Interviewer: The target is a helix-turn-helix transcriptional regulator from Collinsella: MPATTLAGMDTFLRKTLGQNIKARREELGLSKVDLCIAADIQRPILDRIEQGLGNIRLDTLQSLADVLKTTPSDLIKDPNEQ

The starting binder is an antibody Fv: VH: QVQLQESGPGLVKPSETLSLTCTVSGGSISTSGAQWGWIRQPPGKGLEWIGSIYYSGRTYYNPSLKSRVTISVDTSKNQFSLKMNSMTAADTAVYYCAREEAVLILGPRYIIVIVAAYWGQGTLVTVSS VL: QSALTQPPSVSGAPGQRVAISCTGSSANIGARNGVHWYQQLPRTAPKLLIYGNSNRPSGVPDRFSGSQSGTSASLVITGLQPEDEADYFCQSDPGGGSGDVFGTGTKVTVL

Co-folded model of the target and the binder:
Amino acid sequence: MPATTLAGMDTFLRKTLGQNIKARREELGLSKVDLCIAADIQRPILDRIEQGLGNIRLDTLQSLADVLKTTPSDLIKDPNEQ
Amino acid sequence: QVQLQESGPGLVKPSETLSLTCTVSGGSISTSGAQWGWIRQPPGKGLEWIGSIYYSGRTYYNPSLKSRVTISVDTSKNQFSLKMNSMTAADTAVYYCAREEAVLILGPRYIIVIVAAYWGQGTLVTVSS
Amino acid sequence: QSALTQPPSVSGAPGQRVAISCTGSSANIGARNGVHWYQQLPRTAPKLLIYGNSNRPSGVPDRFSGSQSGTSASLVITGLQPEDEADYFCQSDPGGGSGDVFGTGTKVTVL
Repeated sequence: MPATTLAGMDTFLRKTLGQNIKARREELGLSKVDLCIAADIQRPILDRIEQGLGNIRLDTLQSLADVLKTTPSDLIKDPNEQ
Repeated sequence: QVQLQESGPGLVKPSETLSLTCTVSGGSISTSGAQWGWIRQPPGKGLEWIGSIYYSGRTYYNPSLKSRVTISVDTSKNQFSLKMNSMTAADTAVYYCAREEAVLILGPRYIIVIVAAYWGQGTLVTVSS
Repeated sequence: QSALTQPPSVSGAPGQRVAISCTGSSANIGARNGVHWYQQLPRTAPKLLIYGNSNRPSGVPDRFSGSQSGTSASLVITGLQPEDEADYFCQSDPGGGSGDVFGTGTKVTVL
């Protein structure tokens, strides 16, 4: 069981989101360029998100989920609990 | 060319578990952009999606069936499988496996669609005492 | 589950035009959801006919066309031929990670 501080929880959530976005994009066979165009986001922003380094707006999260044919909740789930 | 073939029993008793396997040939089950689905059709009726699995093991299920369905993948055998518990007469149907493909549609808005591009021949499963 | 609504049947004479409607809701047909069409010849598996509203896979004749407007889609067959007698199903994939939603099916009869 992870003992996670509030700061550690934020970092864990960003890494989880980045891993799930990358995994889903690869499942769909999408390039980062095509995902950026479809979700209306800039490439450096997607790069930071997939690396677990980005703050994400809820609107951006929803846009990515829509393009990736999934839900915001699936994107933030721990991938090891699949 | 990718081909899919269902295999499994054609007769299942009520309350028992259906177990079907789909063997994929002419392509790899681990293909990026593909997901592997089960779809059924009661005799003389329409199509119902059961669920799909990605090569990663991630699954999505029809909410109405989710409590009774498990889909799994065995990449070493190039196969994926369906188990459906608690079968009833209402589950009598032709069961199809399918390769579903993600396709990018270019236009004023880029959209991703997921479409059943390849279908198996189907196997009739009858639920009868 | 909210199936997409199709007319149960349509008919036409050889050479005529028939149209099949597929009616959904904003939850399953719209700007973010493509509509697909499948042809199912008697005693065979469905075959992809149209994807993403209007795209034809290789090998599908151009007399088959699809369109989408609002929360509805349409499949049009021009130059109707006897071999077009089949069941036709529309499908959408709603957002949110849910699975595919199929239409109720339309039997096309060639008179």

Where do they meet?

Designer: On a mostly helical surface, including target R24, E27, L28, D34, I37 and A38, with loop residues such as L30 and K69. All structures and outcomes here are computed predictions, not measurements. Numbering is sequential along each chain, and each variant is compared with the parent sequence, the best design so far.

Interviewer: What about heavy-chain Y110L with V113L, in CDR-H3?

Designer: Y110 rests on target I37 and A38, while V113 grazes target K69. The pair is predicted to be deleterious. L110 adds target D34 and L113 remains peripheral, but light-chain R32 loses its backbone hydrogen bond to target K69. Neither replacement can be blamed individually.

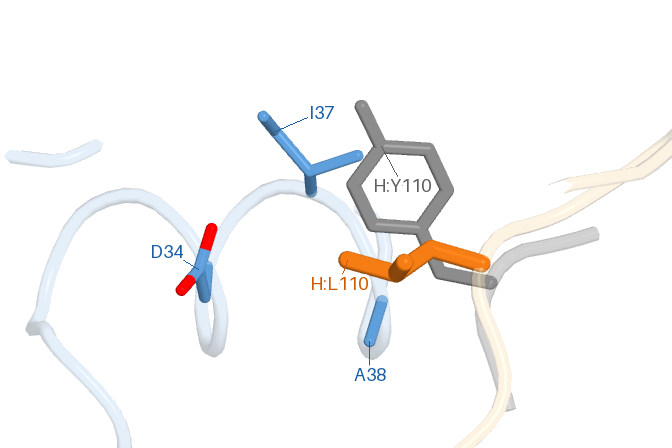
Heavy-chain Y110L beside target D34, I37 and A38, with the old side chain gray, the new one orange and target residues blue. Each close-up shows one of several predicted models, with close polar atoms joined by dashes; the description keeps to bonds found in a majority of the models.

Interviewer: And heavy-chain S32E, in CDR-H1?

Designer: The serine hydrogen-bonds to the backbone of target E26. Replacing it is predicted to be neutral. Glutamate only brushes target E26 and E27, so that bond seems dispensable.

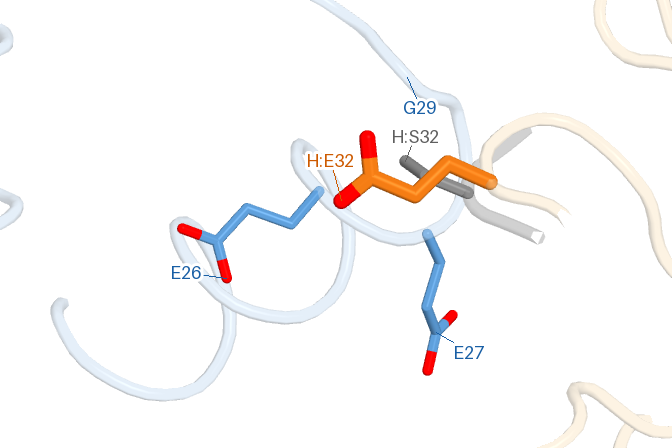
Heavy-chain S32E near target E26, E27 and G29.

Interviewer: How does light-chain G97S fare?

Designer: This CDR-L3 glycine hardly reaches target T71. Predicted binding stays about the same. Serine skims target K69, T71 and D74, probably too lightly to matter.

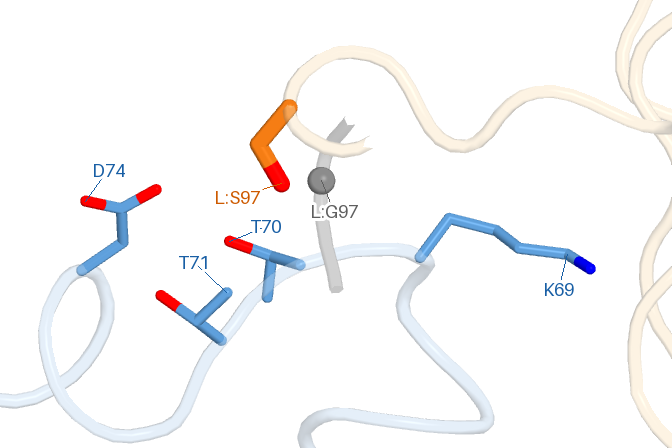
Light-chain G97S near target K69, T70, T71 and D74.

Interviewer: What happens with heavy-chain Q35D?

Designer: The CDR-H1 glutamine has no steady target contact. This variant is expected to be a stronger binder and becomes the parent sequence. Aspartate sits near the like-charged target E27, which cannot explain the gain. The benefit may be indirect: heavy-chain Y60 now hydrogen-bonds to target R24 and E27, though other contacts disappear.

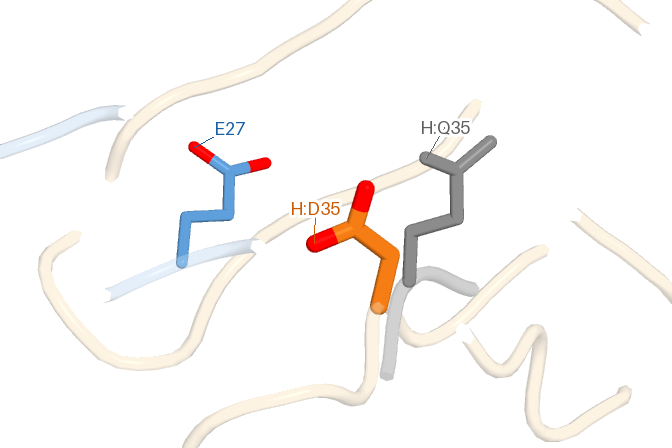
Heavy-chain Q35D near target E27.

Interviewer: Take heavy-chain Y54S together with Y110P.

Designer: Y54, in CDR-H2, lies against target E27, and Y110 now covers target D34, I37 and A38. The combination is predicted to be beneficial, and both carry forward. S54 hydrogen-bonds to target E27, P110 keeps only target I37, and heavy-chain D35 gains a salt bridge to target R24. The smaller serine may let these polar groups settle together, though this variant cannot apportion the credit.

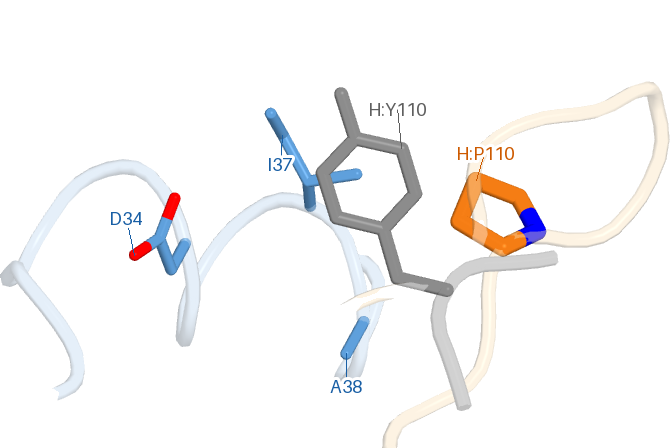
Heavy-chain Y110P beside target D34, I37 and A38.

Interviewer: What about heavy-chain D35Q with I112V?

Designer: D35 pairs with target R24 near E27. I112, in CDR-H3, contacts target L30, A38 and V67, and makes a backbone hydrogen bond to target K69. Together they are predicted to be neutral, so the parent sequence stays. Glutamine hydrogen-bonds to R24, perhaps offsetting the lost salt bridge by removing repulsion from E27. Valine gives up only A38.

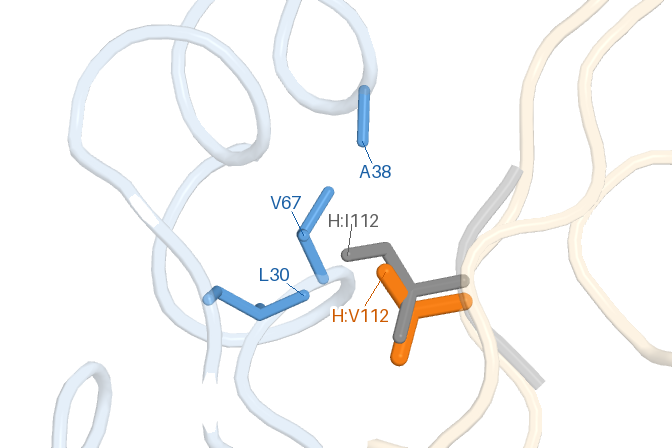
Heavy-chain I112V beside target L30, A38 and V67.

Interviewer: And heavy-chain G33Y with light-chain G97L?

Designer: G33, in CDR-H1, forms a backbone-to-backbone hydrogen bond with target E27, while G97 skirts target K69 and T70. This is a far poorer predicted binder. Tyrosine lies on target G29 without that bond, and leucine meets target T71. Added bulk may displace a close backbone approach, but either replacement could contribute.

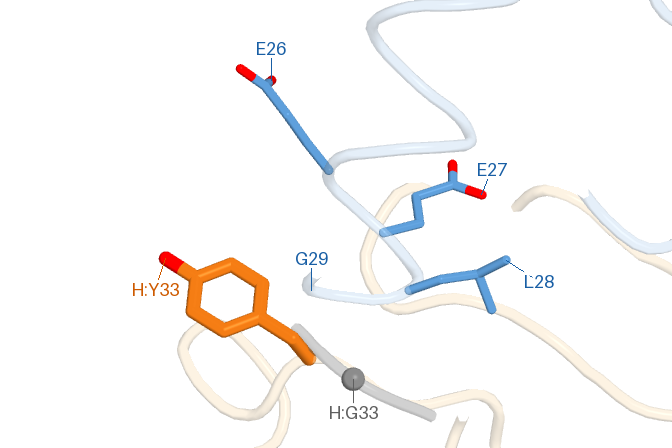
Heavy-chain G33Y beside target E26, E27, L28 and G29.

Interviewer: How about heavy-chain Y55W and R58K, both in CDR-H2?

Designer: Y55 leans on target E27. R58 hydrogen-bonds to target N20 and forms salt bridges with target E27 and D74. The variant is expected to be a much weaker binder. Tryptophan scarcely reaches E27, and lysine keeps only the D74 link while approaching the positive target K77. Arginine's broad guanidinium group may bridge partners that lysine cannot, although the tryptophan could also be responsible.

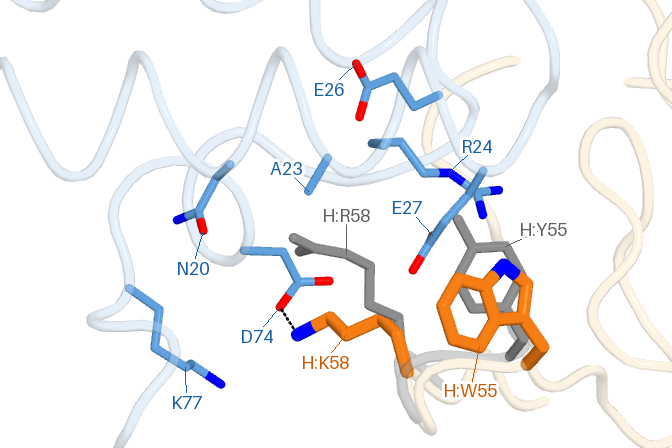
Heavy-chain R58K and Y55W among target N20, A23, R24, E26, E27, D74 and K77.

Interviewer: What does heavy-chain S54Y do alone?

Designer: Serine touches and hydrogen-bonds to target E27. Restoring tyrosine is predicted to be strongly deleterious. The ring touches E27 without the bond, heavy-chain Y55 loses its contact there, and heavy-chain D35 loses its salt bridge to target R24. This isolates position 54 and suggests that a small hydroxyl side chain lets the surrounding network form.

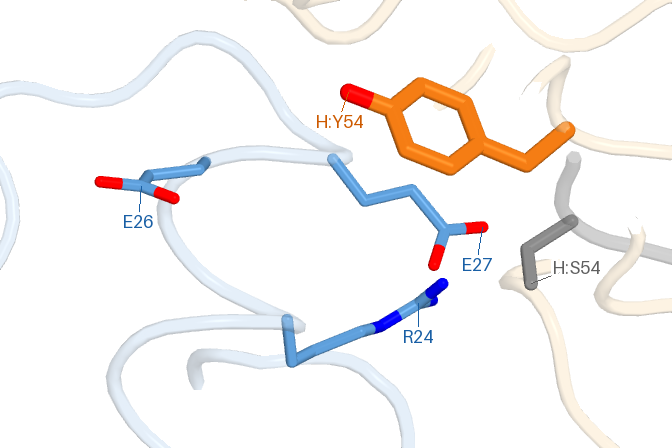
Heavy-chain S54Y beside target R24, E26 and E27.

Interviewer: And light-chain G96R?

Designer: That CDR-L3 glycine lightly touches target D66, T70 and T71. The predicted effect is neutral. Arginine settles against target K69 and T70 but nears the positive R24, so added contact and repulsion may cancel.

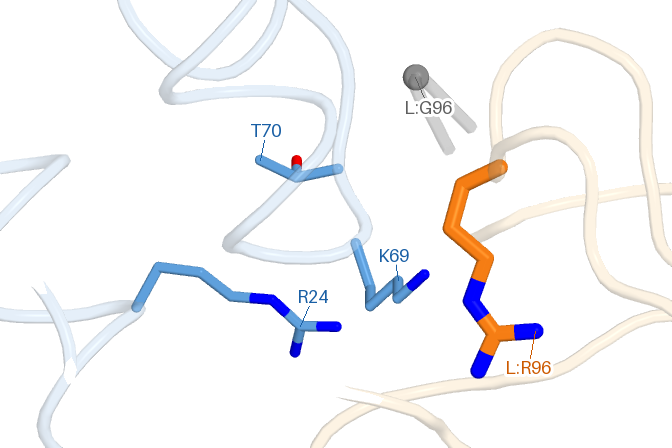
Light-chain G96R near target R24, K69 and T70, with the old binder overlaid on the new pose.

Interviewer: What about heavy-chain P110L?

Designer: Proline rests on target I37. Leucine makes a poorer predicted binder, despite reaching target D34 and A38 as well. Heavy-chain I112 loses its own contact with A38. Proline's restricted backbone may hold CDR-H3 in a useful shape, which could matter more than extra contact.

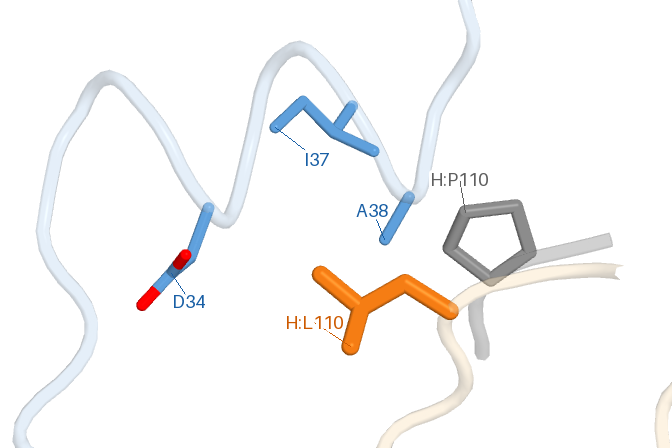
Heavy-chain P110L beside target D34, I37 and A38.

Interviewer: How does light-chain G97D compare?

Designer: The glycine sits at the fringe of target K69 and T70. Predicted binding is essentially unchanged. Aspartate just grazes target T71, and although light-chain R32 gains contacts with target A38, D66 and K69, they bring no evident benefit.

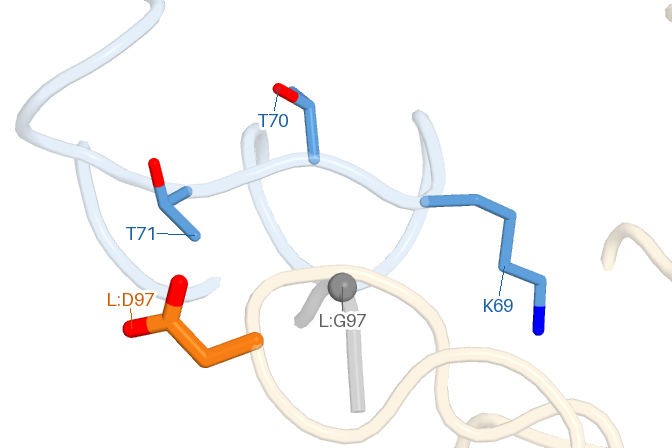
Light-chain G97D near target K69, T70 and T71.

Interviewer: Consider heavy-chain Y60W with I112V.

Designer: Y60, in CDR-H2, lies against target R24 and T70 and hydrogen-bonds to R24. I112 contacts target L30, A38, V67 and K69. The result is a better predicted binder, and both replacements enter the parent sequence. Tryptophan still covers R24 and T70 but hydrogen-bonds to T70 instead, and heavy-chain R58 now rests on R24. Valine again loses A38. The larger indole plausibly fits this surface better, but neither replacement is seen alone.

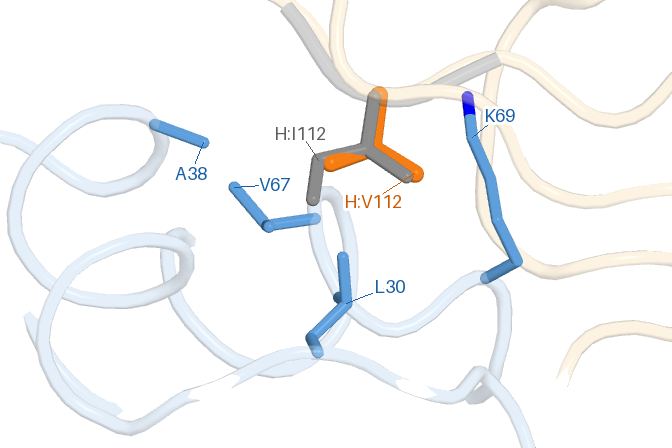
Heavy-chain I112V beside target L30, A38, V67 and K69.

Interviewer: What about heavy-chain G33Y by itself?

Designer: Glycine still makes its backbone hydrogen bond to target E27. The variant is expected to be a weaker binder. Tyrosine again lies on target G29 and loses the bond, though heavy-chain A34 picks one up to E27. Both variants with this tyrosine suggest there is little room for a ring here.

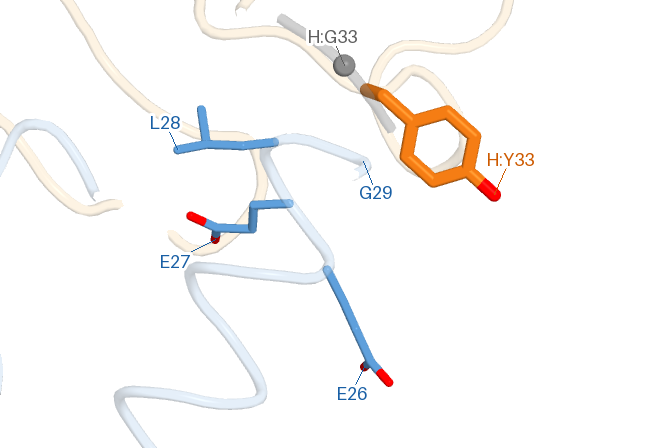
Heavy-chain G33Y near target E26, E27, L28 and G29.

Interviewer: And heavy-chain S54N with A102W?

Designer: S54 hydrogen-bonds to target E27, and A102, in CDR-H3, sits against target L28. This pair is predicted to be strongly deleterious. Tryptophan reaches target L28 and K69, but asparagine hardly meets E27. Heavy-chain S56 also loses its bond to E27, and heavy-chain D35 its salt bridge to target R24. Either larger side chain might be disrupting the polar network.

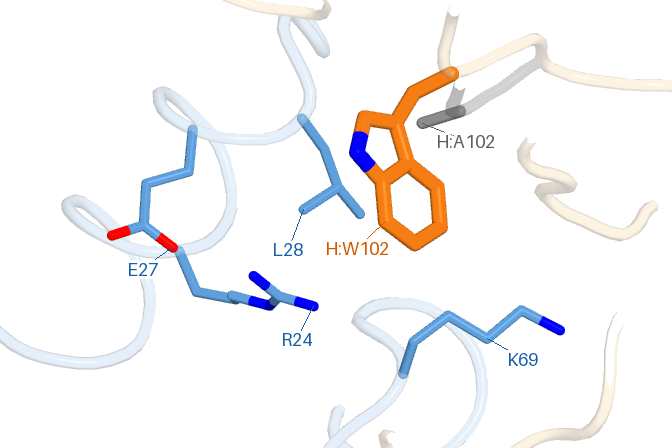
Heavy-chain A102W beside target R24, E27, L28 and K69.

Interviewer: What follows from heavy-chain Y55F and L104W?

Designer: Y55 contacts target E27, and L104, in CDR-H3, contacts target D34. A weaker binder is expected. Phenylalanine keeps the E27 contact, while tryptophan spreads onto target L30 and A38, and heavy-chain V112 loses target V67. The indole may crowd its neighbor, though the missing tyrosine hydroxyl could matter too.

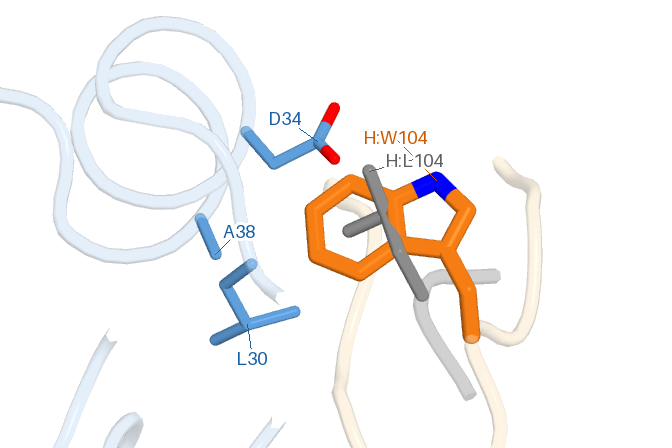
Heavy-chain L104W beside target L30, D34 and A38.

Interviewer: And heavy-chain Y55H with light-chain G97K?

Designer: Y55 lies against target E27, and G97 is at the edge of target K69 and T70. These are predicted to be neutral, leaving the parent sequence in place. Histidine preserves the E27 contact and lysine finds no steady partner, so the interface seems little disturbed.

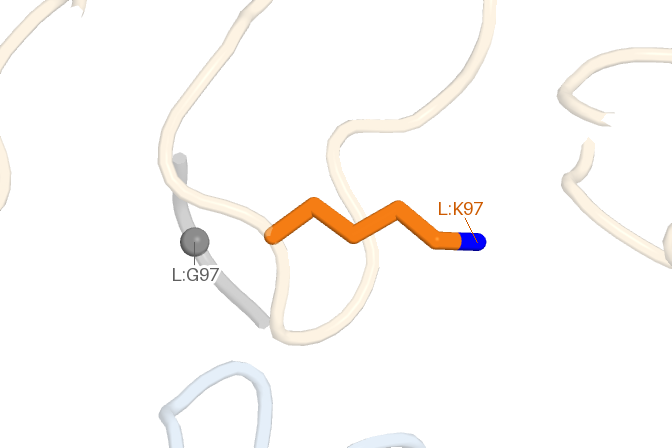
Light-chain G97K, with the old binder overlaid on the new pose and no target residue close enough to draw.

Interviewer: Which design comes out best overall?

Designer: The one carrying heavy-chain Q35D, Y54S, Y60W, Y110P and I112V, with the light chain unchanged. It is a far better predicted binder than the start, with a confidently modeled interface: VH: QVQLQESGPGLVKPSETLSLTCTVSGGSISTSGADWGWIRQPPGKGLEWIGSISYSGRTWYNPSLKSRVTISVDTSKNQFSLKMNSMTAADTAVYYCAREEAVLILGPRPIVVIVAAYWGQGTLVTVSS VL: QSALTQPPSVSGAPGQRVAISCTGSSANIGARNGVHWYQQLPRTAPKLLIYGNSNRPSGVPDRFSGSQSGTSASLVITGLQPEDEADYFCQSDPGGGSGDVFGTGTKVTVL

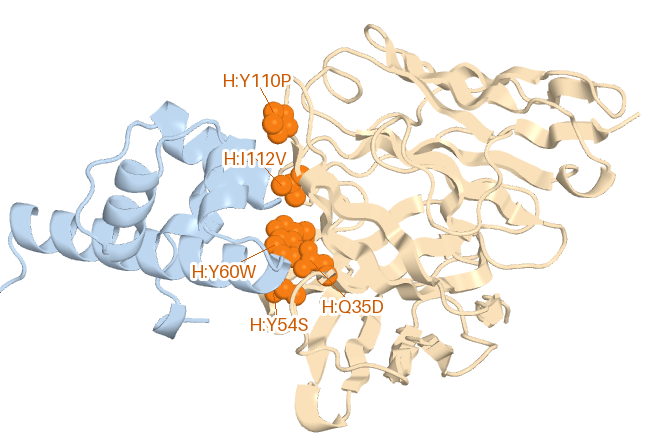
The final complex, with the target pale blue, the binder pale orange and side chains that differ from the start as orange spheres.

Interviewer: So what does this target want from a binder?

Designer: The predictions favor a close polar network around target E27 and R24. On the heavy chain, G33 offers E27 a backbone bond, S54 and S56 offer small hydroxyl side chains, Y55 supplies a ring, and R58 bridges target E27 and D74. D35 pairs with R24, although glutamine appears workable alongside V112. W60 covers target R24 and T70.

On the neighboring, more hydrophobic patch, they favor modest nonpolar heavy-chain residues: A102 on target L28, L104 on D34, P110 on I37, and valine or isoleucine at 112 on L30 and V67. Target K69 is held by the backbone of heavy-chain V112, the side chain of heavy-chain I114 and a salt bridge from light-chain D93. Light-chain positions 96 and 97 seem fairly tolerant but offer no gain.

The predictions argue against tyrosine at heavy-chain 33 or 54, and against leucine in place of P110. From paired replacements only, they also caution against heavy-chain S54N, R58K and tryptophan at 55, 102 or 104. Extra contact is repeatedly a poor trade when it disturbs the bonds around target E27.